The target, an aspartate/glutamate leucyltransferase from Phycisphaerae: MSSNRATHPPDHPATFSCYPAIPPPIRLSLVNTGEHACPYLPGRMSSNRAFWAEQIPPEVYHAFMDAGFRRSGKFVYQPVCRGCRQCISIRVPVKEFRASKSQRRCLRRNDDLRVAIGPPEPDAERFALYQKYVTQWHGKKPADDPEDPYESFCSFLYESPVDTVEYQYRDQGGRLIGVGICDLSPQSLSSVYFYHDPDESHRSLGTFSALREIGDCIDRGIPYYYLGYWVDQCTTMDYKSSYKPHQILHPDGIWRNRGAD

The starting design, a 76-residue minibinder: MDLEKLYSLFEEYGETGNDGYLDQVLDMVDEMKTKEEMESFIGFLREELKKYPKGGEVAYRIKWLIAELEYMIKKL

Predicted starting complex, target first:
């Protein structure tokens, strides 16, 4: 816990209404990011409040997940977009989860894959897959490349302040075709990032990885699987509501089944 | 195959959000034998997708079905 030592290092701590009190309470200094164009809804501005942490205890991290925070590297953030509440935290209560017919079809299509779970370990093989993914799936251009792309990759995806596991998906020939990075606590498994070979798009590896991770929650006795943010009517996000039932975080800080009907 | 029934089932799914209709659609897709059947449903689905310009779960399912049918055609 880089900023939450017994001496309370931050000079002007802030307490969220949705941040659970932990005895003794952890104080955090939050930094608002500047406004930037929303990546999901054209014409909207996006802003976050965030902190960096070297290490976070699992129960504290779970509390942040339930308060609508997510993680990128050691950067822990929550949307505070002006005039917009469309980034909705979404989770699956795994004991109630029932795979749809299309999801069971996805599982069968991928029963030839070898899945390994282990510590996150970046290497040249993973970096090559990641580069293929961001260029071919997201259209990243060379002008967007950081000074040291491999170091940036490691820092962004493989540095973590929490217990993190890596799911590796390999075909029958041993070729790496998908990598999932998830944060683990006794009460939560959170999908942080998934990258895959775009040439394998017919496998629906994003769907397969979520189903495999939900299955792992069940096997471990973890009650909730977290999918980050859901934005209805956003084509990159609209698939997340297909895991049923799912719960969303309401403005009053309470998780409820979506459509509670 | 009864394409009118298939299209009607999908329209009921789109109007109600009831996965039971989508399950029946998938049962009929599993019975498709010919490229012509698959291409006819793709054509219908592309027209249906126009109803959802901002996306959503039904739009996601339309895109997923089109990709599934294209995969099935490829495997013929």
């Amino acid at each position: 816990m880089s900023s939450n030592r017994a001496t309370h290092p931050p000079d002007h701590p802030a307490t969220f209404s949705c941040y659970p009190a932990i005895p003794p309470p952890i104080r955090l200094s939050l930094v608002n990011t500047g406004e930037h164009a929303c990546p999901y809804l054209p014409g909207r501005m996006s802003s976050n409040r965030a902190f960096w942490a070297e290490q976070i205890p699992p129960e504290v991290y779970h509390a942040f997940m339930d308060a609508g925070f997510r993680r990128s590297g050691k950067f822990v953030y929550q949307p505070v977009c002006r005039g917009c509440r469309q980034c909705i935290s979404i989770r699956v209560p795994v004991k109630e989860f029932r795979a749809s017919k299309s999801q069971r079809r996805c599982l069968r299509r991928n029963d030839d894959l070898r899945v390994a779970i282990g510590p996150p370990e970046p290497d040249a093989e993973r970096f090559a897959l990641y580069q293929k993914y961001v260029t071919q799936w997201h259209g990243k251009k060379p002008a967007d490349d950081p000074e040291d792309p491999y170091e940036s990759f490691c820092s962004f995806l493989y540095e973590s302040p929490v217990d993190t596991v890596e799911y590796q998906y390999r075909d029958q020939g041993g070729r790496l075709i998908g990598v999932g990075i998830c944060d683990l606590s006794p009460q939560s498994l959170s999908s942080v990032y998934f990258y895959h070979d775009p040439d394998e798009s017919h496998r629906s590896l994003g769907t397969f990885s979520a189903l495999r991770e939900i299955g792992d929650c069940i096997d471990r006795g973890i009650p909730y699987y977290y999918l980050g943010y859901w934005v209805d009517q956003c084509t990159t996000m609209d698939y997340k509501s297909s895991y049923k039932p799912h719960q969303i975080l309401h403005p009053d800080g309470i998780w409820r089944n979506r459509g509670a009907d | 195959m009864d394409l009118e029934k298939l299209y009607s089932l999908f329209e009921e799914y789109g109007e109600t959000g009831n996965d039971g209709y989508l399950d029946q659609v998938l049962d009929m897709v599993d019975e498709m034998k010919t490229k012509e059947e698959m291409e006819s449903f793709i054509g219908f689905l592309r027209e249906e997708l126009k109803k959802y310009p901002k996306g959503g779960e039904v739009a996601y399912r339309i895109k997923w079905l089109i990709a599934e049918l294209e995969y099935m055609i490829k495997k013929l």

The site was largely helical and rich in basic residues. Target Lys101, Arg105 and Arg109 lay along one helix, with His202, Ser204 and Thr207 forming a polar patch and Asp238, Tyr239, Ser242 and Lys244 another. The binder met this surface with its second and fourth helices and a loop preceding the fourth. Every substitution below was in the binder, and residues numbered above 100 belong to the target. All structures and effects on binding were computed, and none was measured.

The first candidate combined W64E and Y71F on the fourth helix. Trp64 had rested against Ser102 and Arg105, and Tyr71 against Arg109 and His202. This variant was expected to bind more tightly than the starting design, and it became the running best. Glu64 formed a hydrogen bond with Ser204, while Phe71 stayed against His202. A carboxylate plausibly suited these polar, basic surroundings better than a bulky indole, although the two substitutions were not tested separately.

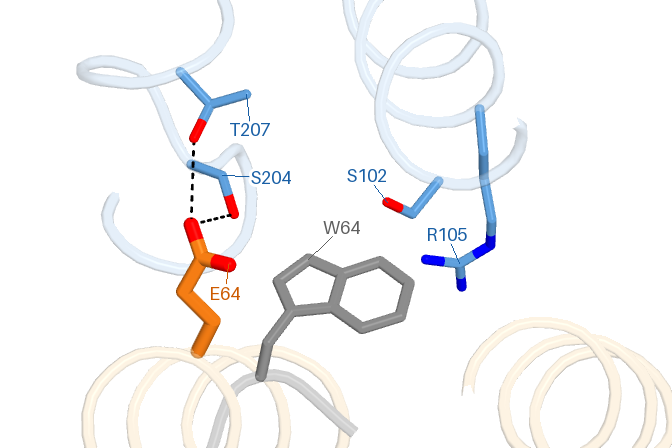
W64E near target Ser102, Arg105, Ser204 and Thr207, with the old side chain gray, the new one orange and the target's residues blue. In every panel, a dashed line is a polar contact in that particular model; the text counts only contacts that most of the models share.

The next candidate carried D19N and E68D. Asp19, on the second helix, had only grazed Lys244, whereas Glu68, on the fourth, had formed salt bridges with Arg105 and Arg109. The substitutions sharply reduced predicted affinity and were dropped. Asp68 kept those bridges, but Asn19 found no lasting partner. Removing a negative charge near Lys244 may have been the cost.

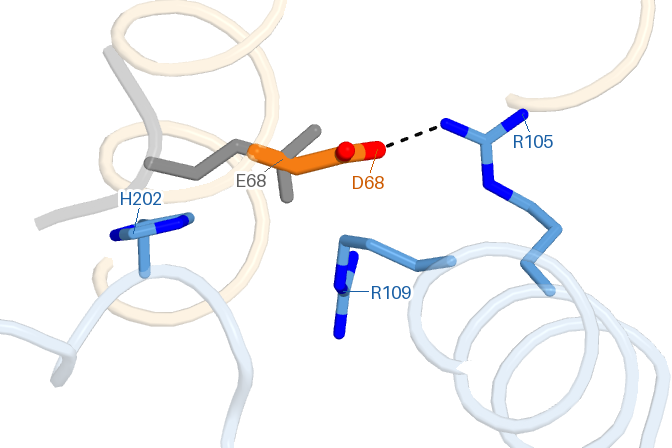
E68D beside target Arg105, Arg109 and His202.

D30S and K54V altered the second helix and the loop, where Asp30 had paired with Arg105 and Lys54 had leaned on Gln233. The result was probably a far worse binder, and was not kept. No reliable bound arrangement emerged, so new contacts could not be assigned. Serine could not have replaced the ion pair, but the valine may also have contributed.

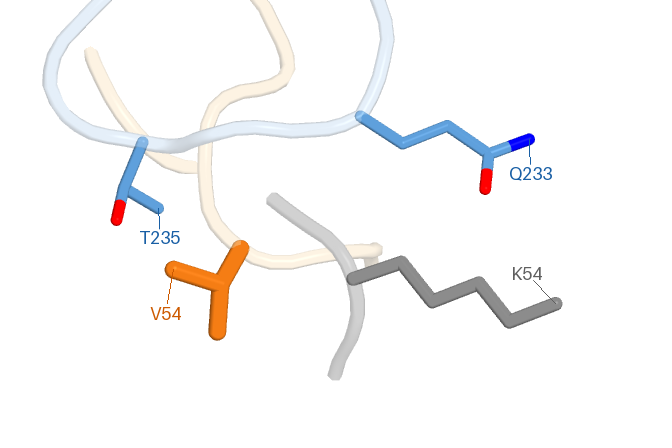
K54V near target Gln233 and Thr235, with the variant laid onto the earlier design's pose.

E68D then returned alongside R61Q, also on the fourth helix. Arg61 had brushed Ser102 and Ser242, and Glu68 had bridged to Arg105 and Arg109. For predicted binding, the pair was highly beneficial, and this candidate became the running best. Both new residues kept their predecessors' contacts. Elsewhere, Asp19 regained a salt bridge with Lys244 that it had made in the starting design, and Leu26 and Asp30 engaged Lys101. Removing a poorly engaged positive charge from a binder facing a basic site was a plausible explanation, though the shorter acid may have shared the credit. Evidently Asp68 could be accommodated, which cast more suspicion on D19N in the earlier pairing.

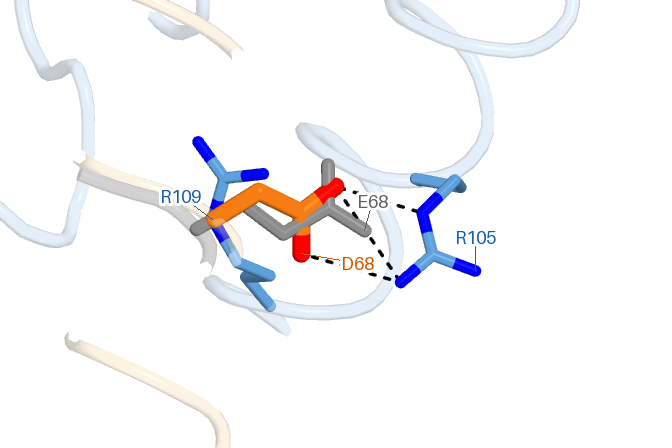
E68D with target Arg105 and Arg109, with the old binder laid onto the new pose.

Y60E and F71H changed two aromatic residues on the fourth helix. Tyr60 had lain against Tyr239 and Ser242 and hydrogen-bonded to Thr207, while Phe71 had covered Arg109 and His202. The variant's computed affinity was far lower than that of the running best, which stood. Glu60 lost the hydrogen bond and sat close to the like-charged Asp238, and His71 retained only Arg109. Repulsion and reduced aromatic packing were both likely costs, and a new bridge from Glu64 to Arg109 did not offset them.

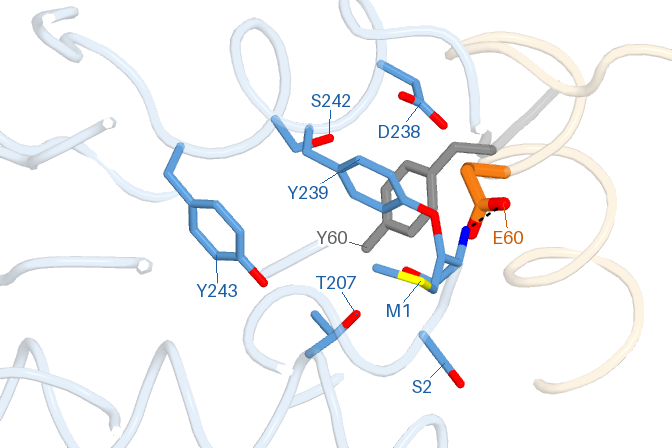
Y60E among target Thr207, Asp238, Tyr239 and Ser242.

Another candidate joined G55K to F71Y. Gly55, in the loop, had lightly touched Thr235 and Asp238, and Phe71 had rested on Arg109 and His202. With these substitutions, modelled affinity fell steeply, and neither was retained. Lys55 only skimmed Thr235, Tyr71 lacked the His202 contact, and Glu64 lost a hydrogen bond it had been making to Thr207. Glycine permits backbone angles that other residues adopt poorly, so the lysine may have disturbed the loop.

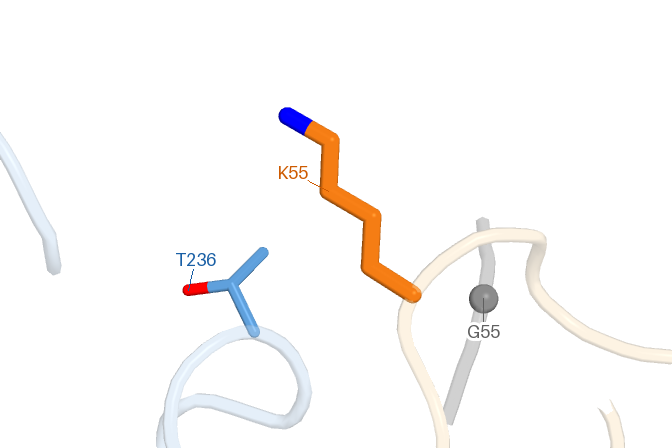
G55K near target Thr236, with the old binder laid onto the new pose.

D23E and K54R each preserved a charge. Asp23, on the second helix, had scarcely reached Lys101, and Lys54 had lain against Gln233. One would have expected this variant to bind about as tightly as the running best, which remained in place. Glu23 was equally marginal, and Arg54 made glancing contacts from Asp232 to Thr235. Both positions seemed peripheral enough to accept a similar side chain.

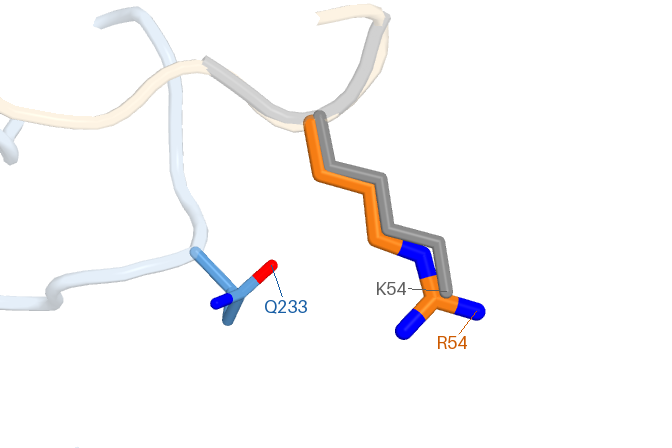
K54R beside target Gln233.

D19G and E57Q replaced acids on the second and fourth helices, both of which had formed salt bridges with Lys244. The substitutions greatly reduced predicted affinity and were discarded. Gly19 had no stable contact, and Gln57 rested on Ser242. Lys244 was left without its acidic partners, the likeliest explanation, although glycine could also have loosened the helix.

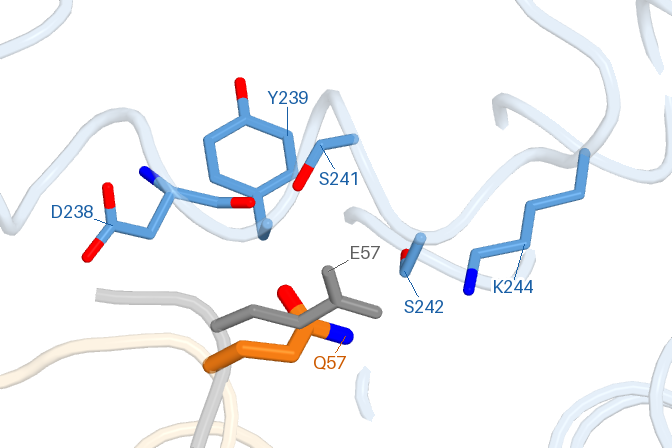
E57Q near target Asp238, Ser242 and Lys244.

F71Y reappeared with E15K. Glu15, on the first helix, had made no persistent target contact, while Phe71 had lain against Arg109 and His202. This was probably a neutral change for binding, and the running best was unaltered. Lys15 stayed clear of the target, and Tyr71 kept both of the ring's partners. Position 71 thus appeared to accept either ring, which pointed toward G55K in the earlier loss and toward W64E in the first gain.

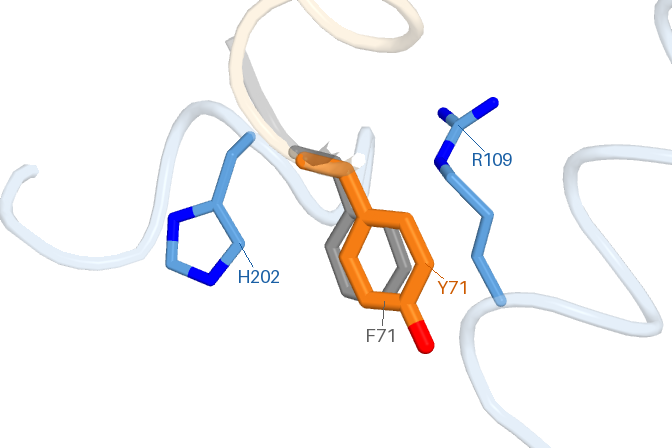
F71Y against target Arg109 and His202.

G56K and A67E put charged side chains in place of small residues. The backbone of Gly56, in the loop, had hydrogen-bonded to Asp238, and Ala67, on the fourth helix, had nestled against His202. For predicted binding, the pair was very harmful, and it was rejected. The complex could not be modelled with confidence. Crowding at either close approach was conceivable, but there were no contacts to confirm it.

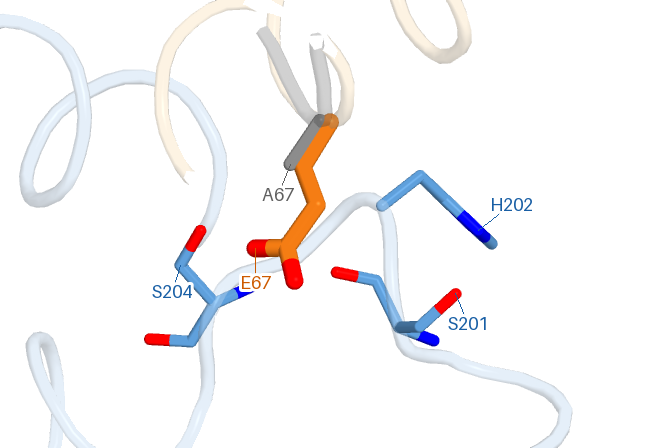
A67E near target Ser201, His202 and Ser204, with the variant laid onto the earlier design's pose.

D19E and L26D both lay on the second helix. Asp19 had paired with Lys244, and Leu26 had fitted against Lys101, Ser102 and Arg105. The variant's computed affinity was much lower, so the running best stood. Glu19 preserved the salt bridge and Asp26 even added one to Arg105, but the Ser102 contact disappeared, as did the Glu64 bond to Thr207. Leucine probably supplied nonpolar packing against the long stems of lysine and arginine that an ion pair could not replace, though D19E was not cleared of a role.

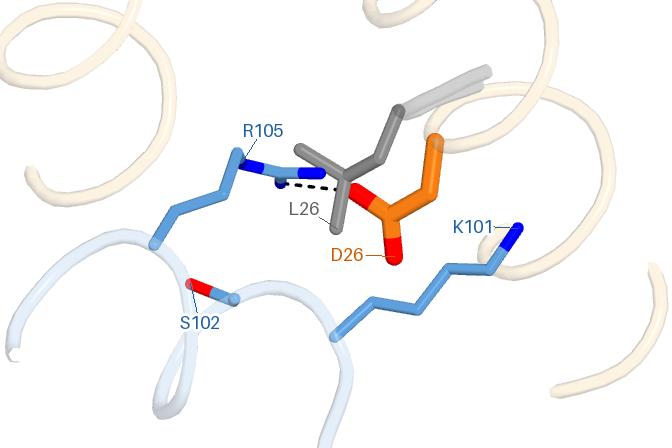
L26D among target Lys101, Ser102 and Arg105.

A67I and E70D changed neighbouring turns of the fourth helix, where Ala67 had sat against His202 and Glu70 had just reached it. With both in place, predicted affinity dropped substantially, and the candidate was set aside. Ile67 still touched His202, but Asp70 did not. Binder Lys74 also lost its contact with that histidine, and Glu64 its bond to Thr207. The branched isoleucine may have wedged the helix away from the target.

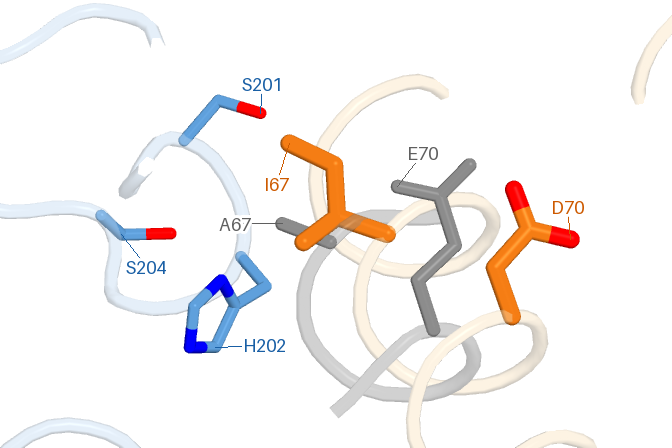
A67I and E70D near target Ser201, His202 and Ser204.

D19N was next combined with F71E, replacing the acid paired with Lys244 and the ring lying on Arg109 and His202. This variant was expected to bind far more weakly than the running best and was not adopted. The binder took up a different pose, with Asn19 on Ser102 and Glu71 lacking any sustained contact. Losing both the ion pair and the ring probably left the original orientation poorly anchored.

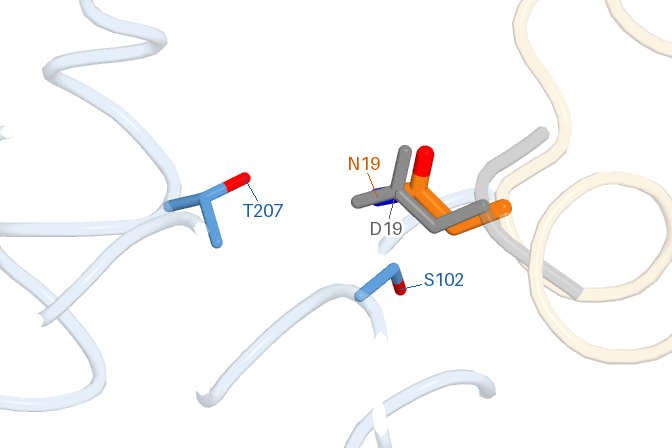
D19N with target Ser102 and Thr207, with the old binder laid onto the new pose.

Q61H and M72D involved lightly engaged residues of the fourth helix: Gln61 had grazed Ser102 and Ser242, and Met72 had grazed Arg105. The substitutions markedly reduced modelled affinity and were not carried forward. His61 made the same faint contacts, while Asp72 made none consistently. Glu64 exchanged its Thr207 bond for a bridge to Arg109, and Lys74 left His202. These shifts did not clearly explain so large an effect.

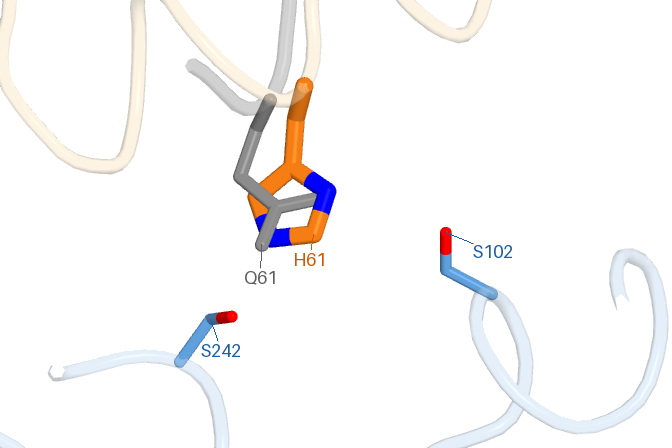
Q61H between target Ser102 and Ser242.

Pairing D19N with F71K again altered the residues that had met Lys244 and the Arg109–His202 surface. This was probably a much worse binder, and the running best was kept. The pose changed, Asn19 moved to Ser102, and Lys71 had no regular partner. Since both charges at position 71 accompanied similar losses, the missing ring or the shared D19N seemed more important than the sign of the charge.

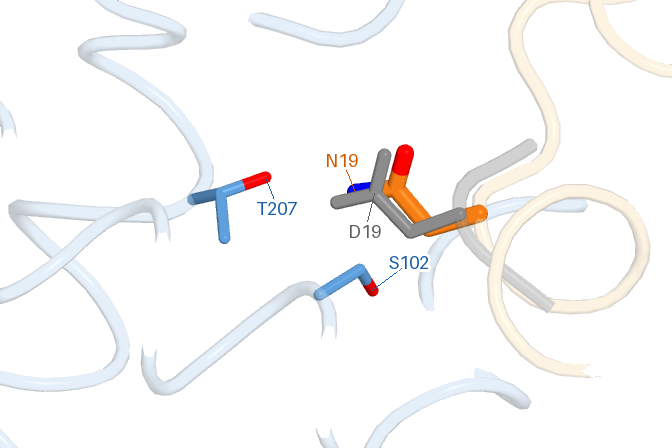
D19N near target Ser102 and Thr207, with the old binder laid onto the new pose.

F71K was also tried with E57D, shortening the acid that had reached Lys244 while replacing the ring on Arg109 and His202. For predicted binding, the combination was strongly detrimental, and it was dropped. In another rearranged pose, Asp57 paired with Arg109 and hydrogen-bonded to Ser204, while Lys71 was disengaged. The pose had now shifted even with Asp19 intact, strengthening the inference that the ring helped to orient the binder.

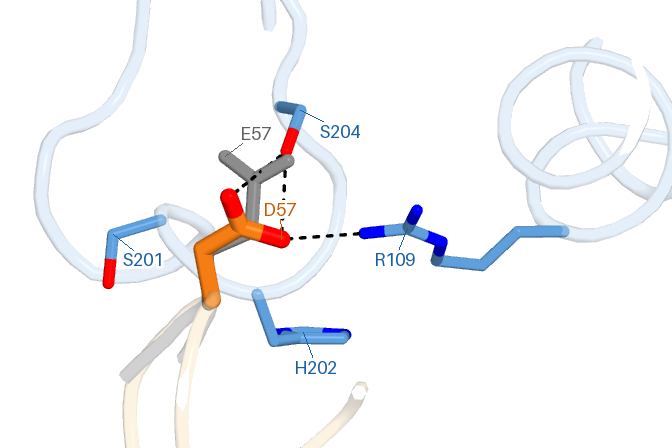
E57D near target Arg109, His202 and Ser204, with the old binder laid onto the new pose.

D30S was then combined with E64R. Asp30 had bridged to Lys101 and Arg105, and Glu64 had hydrogen-bonded to Ser204 and Thr207. The variant's computed affinity was far lower, leaving the running best unchanged. As with the earlier D30S candidate, no dependable pose was found. Removing two acids and adding an arginine presumably worked against the site's positive charge.

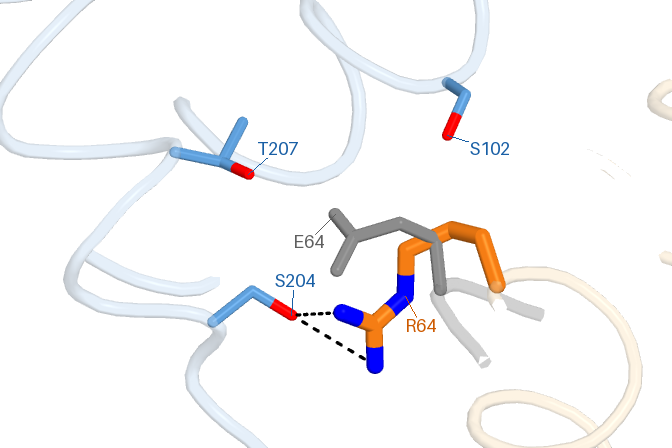
E64R near target Ser102, Ser204 and Thr207.

The best design overall carried R61Q, W64E, E68D and Y71F. It was predicted to bind far better than the starting design, with a confidently modelled interface.

Its sequence: MDLEKLYSLFEEYGETGNDGYLDQVLDMVDEMKTKEEMESFIGFLREELKKYPKGGEVAYQIKELIADLEFMIKKL

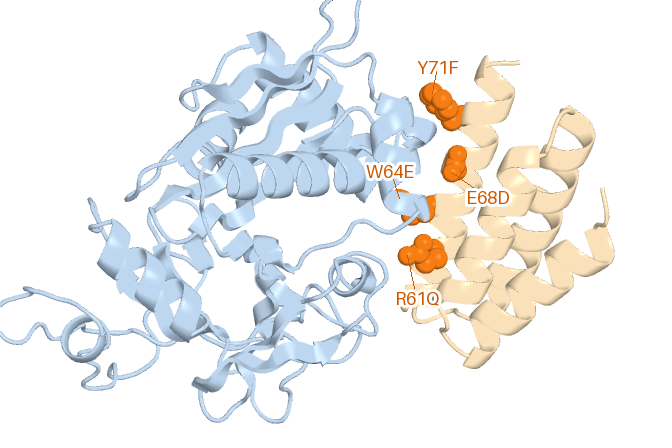
The final complex, with the target pale blue, the binder pale orange and the side chains that differ from the start as orange spheres.

Because substitutions came in pairs, preferences at single positions remained inferences. The predictions favored binder acids facing the target's basic residues: Asp19 and Glu57 at Lys244, Asp27 at Lys101, Asp30 at Lys101 and Arg105, and Asp68 at Arg105 and Arg109. They also favored Glu64 accepting hydrogen bonds from Ser204 and Thr207, and a neutral glutamine at position 61. Between these polar contacts, the preferred design packed Leu26 against the Lys101 helix, Tyr60 against Tyr239, and phenylalanine or tyrosine at position 71 against Arg109 and His202. Small residues were favored at Gly55, Gly56 and Ala67, where the binder approached closely.

The predictions argued against neutralizing the paired acids, enlarging those small residues, or trading packing side chains for charged ones. Even on this basic surface, added acids were not uniformly favored, least of all where they displaced a leucine or a ring, or lay beside target Asp238.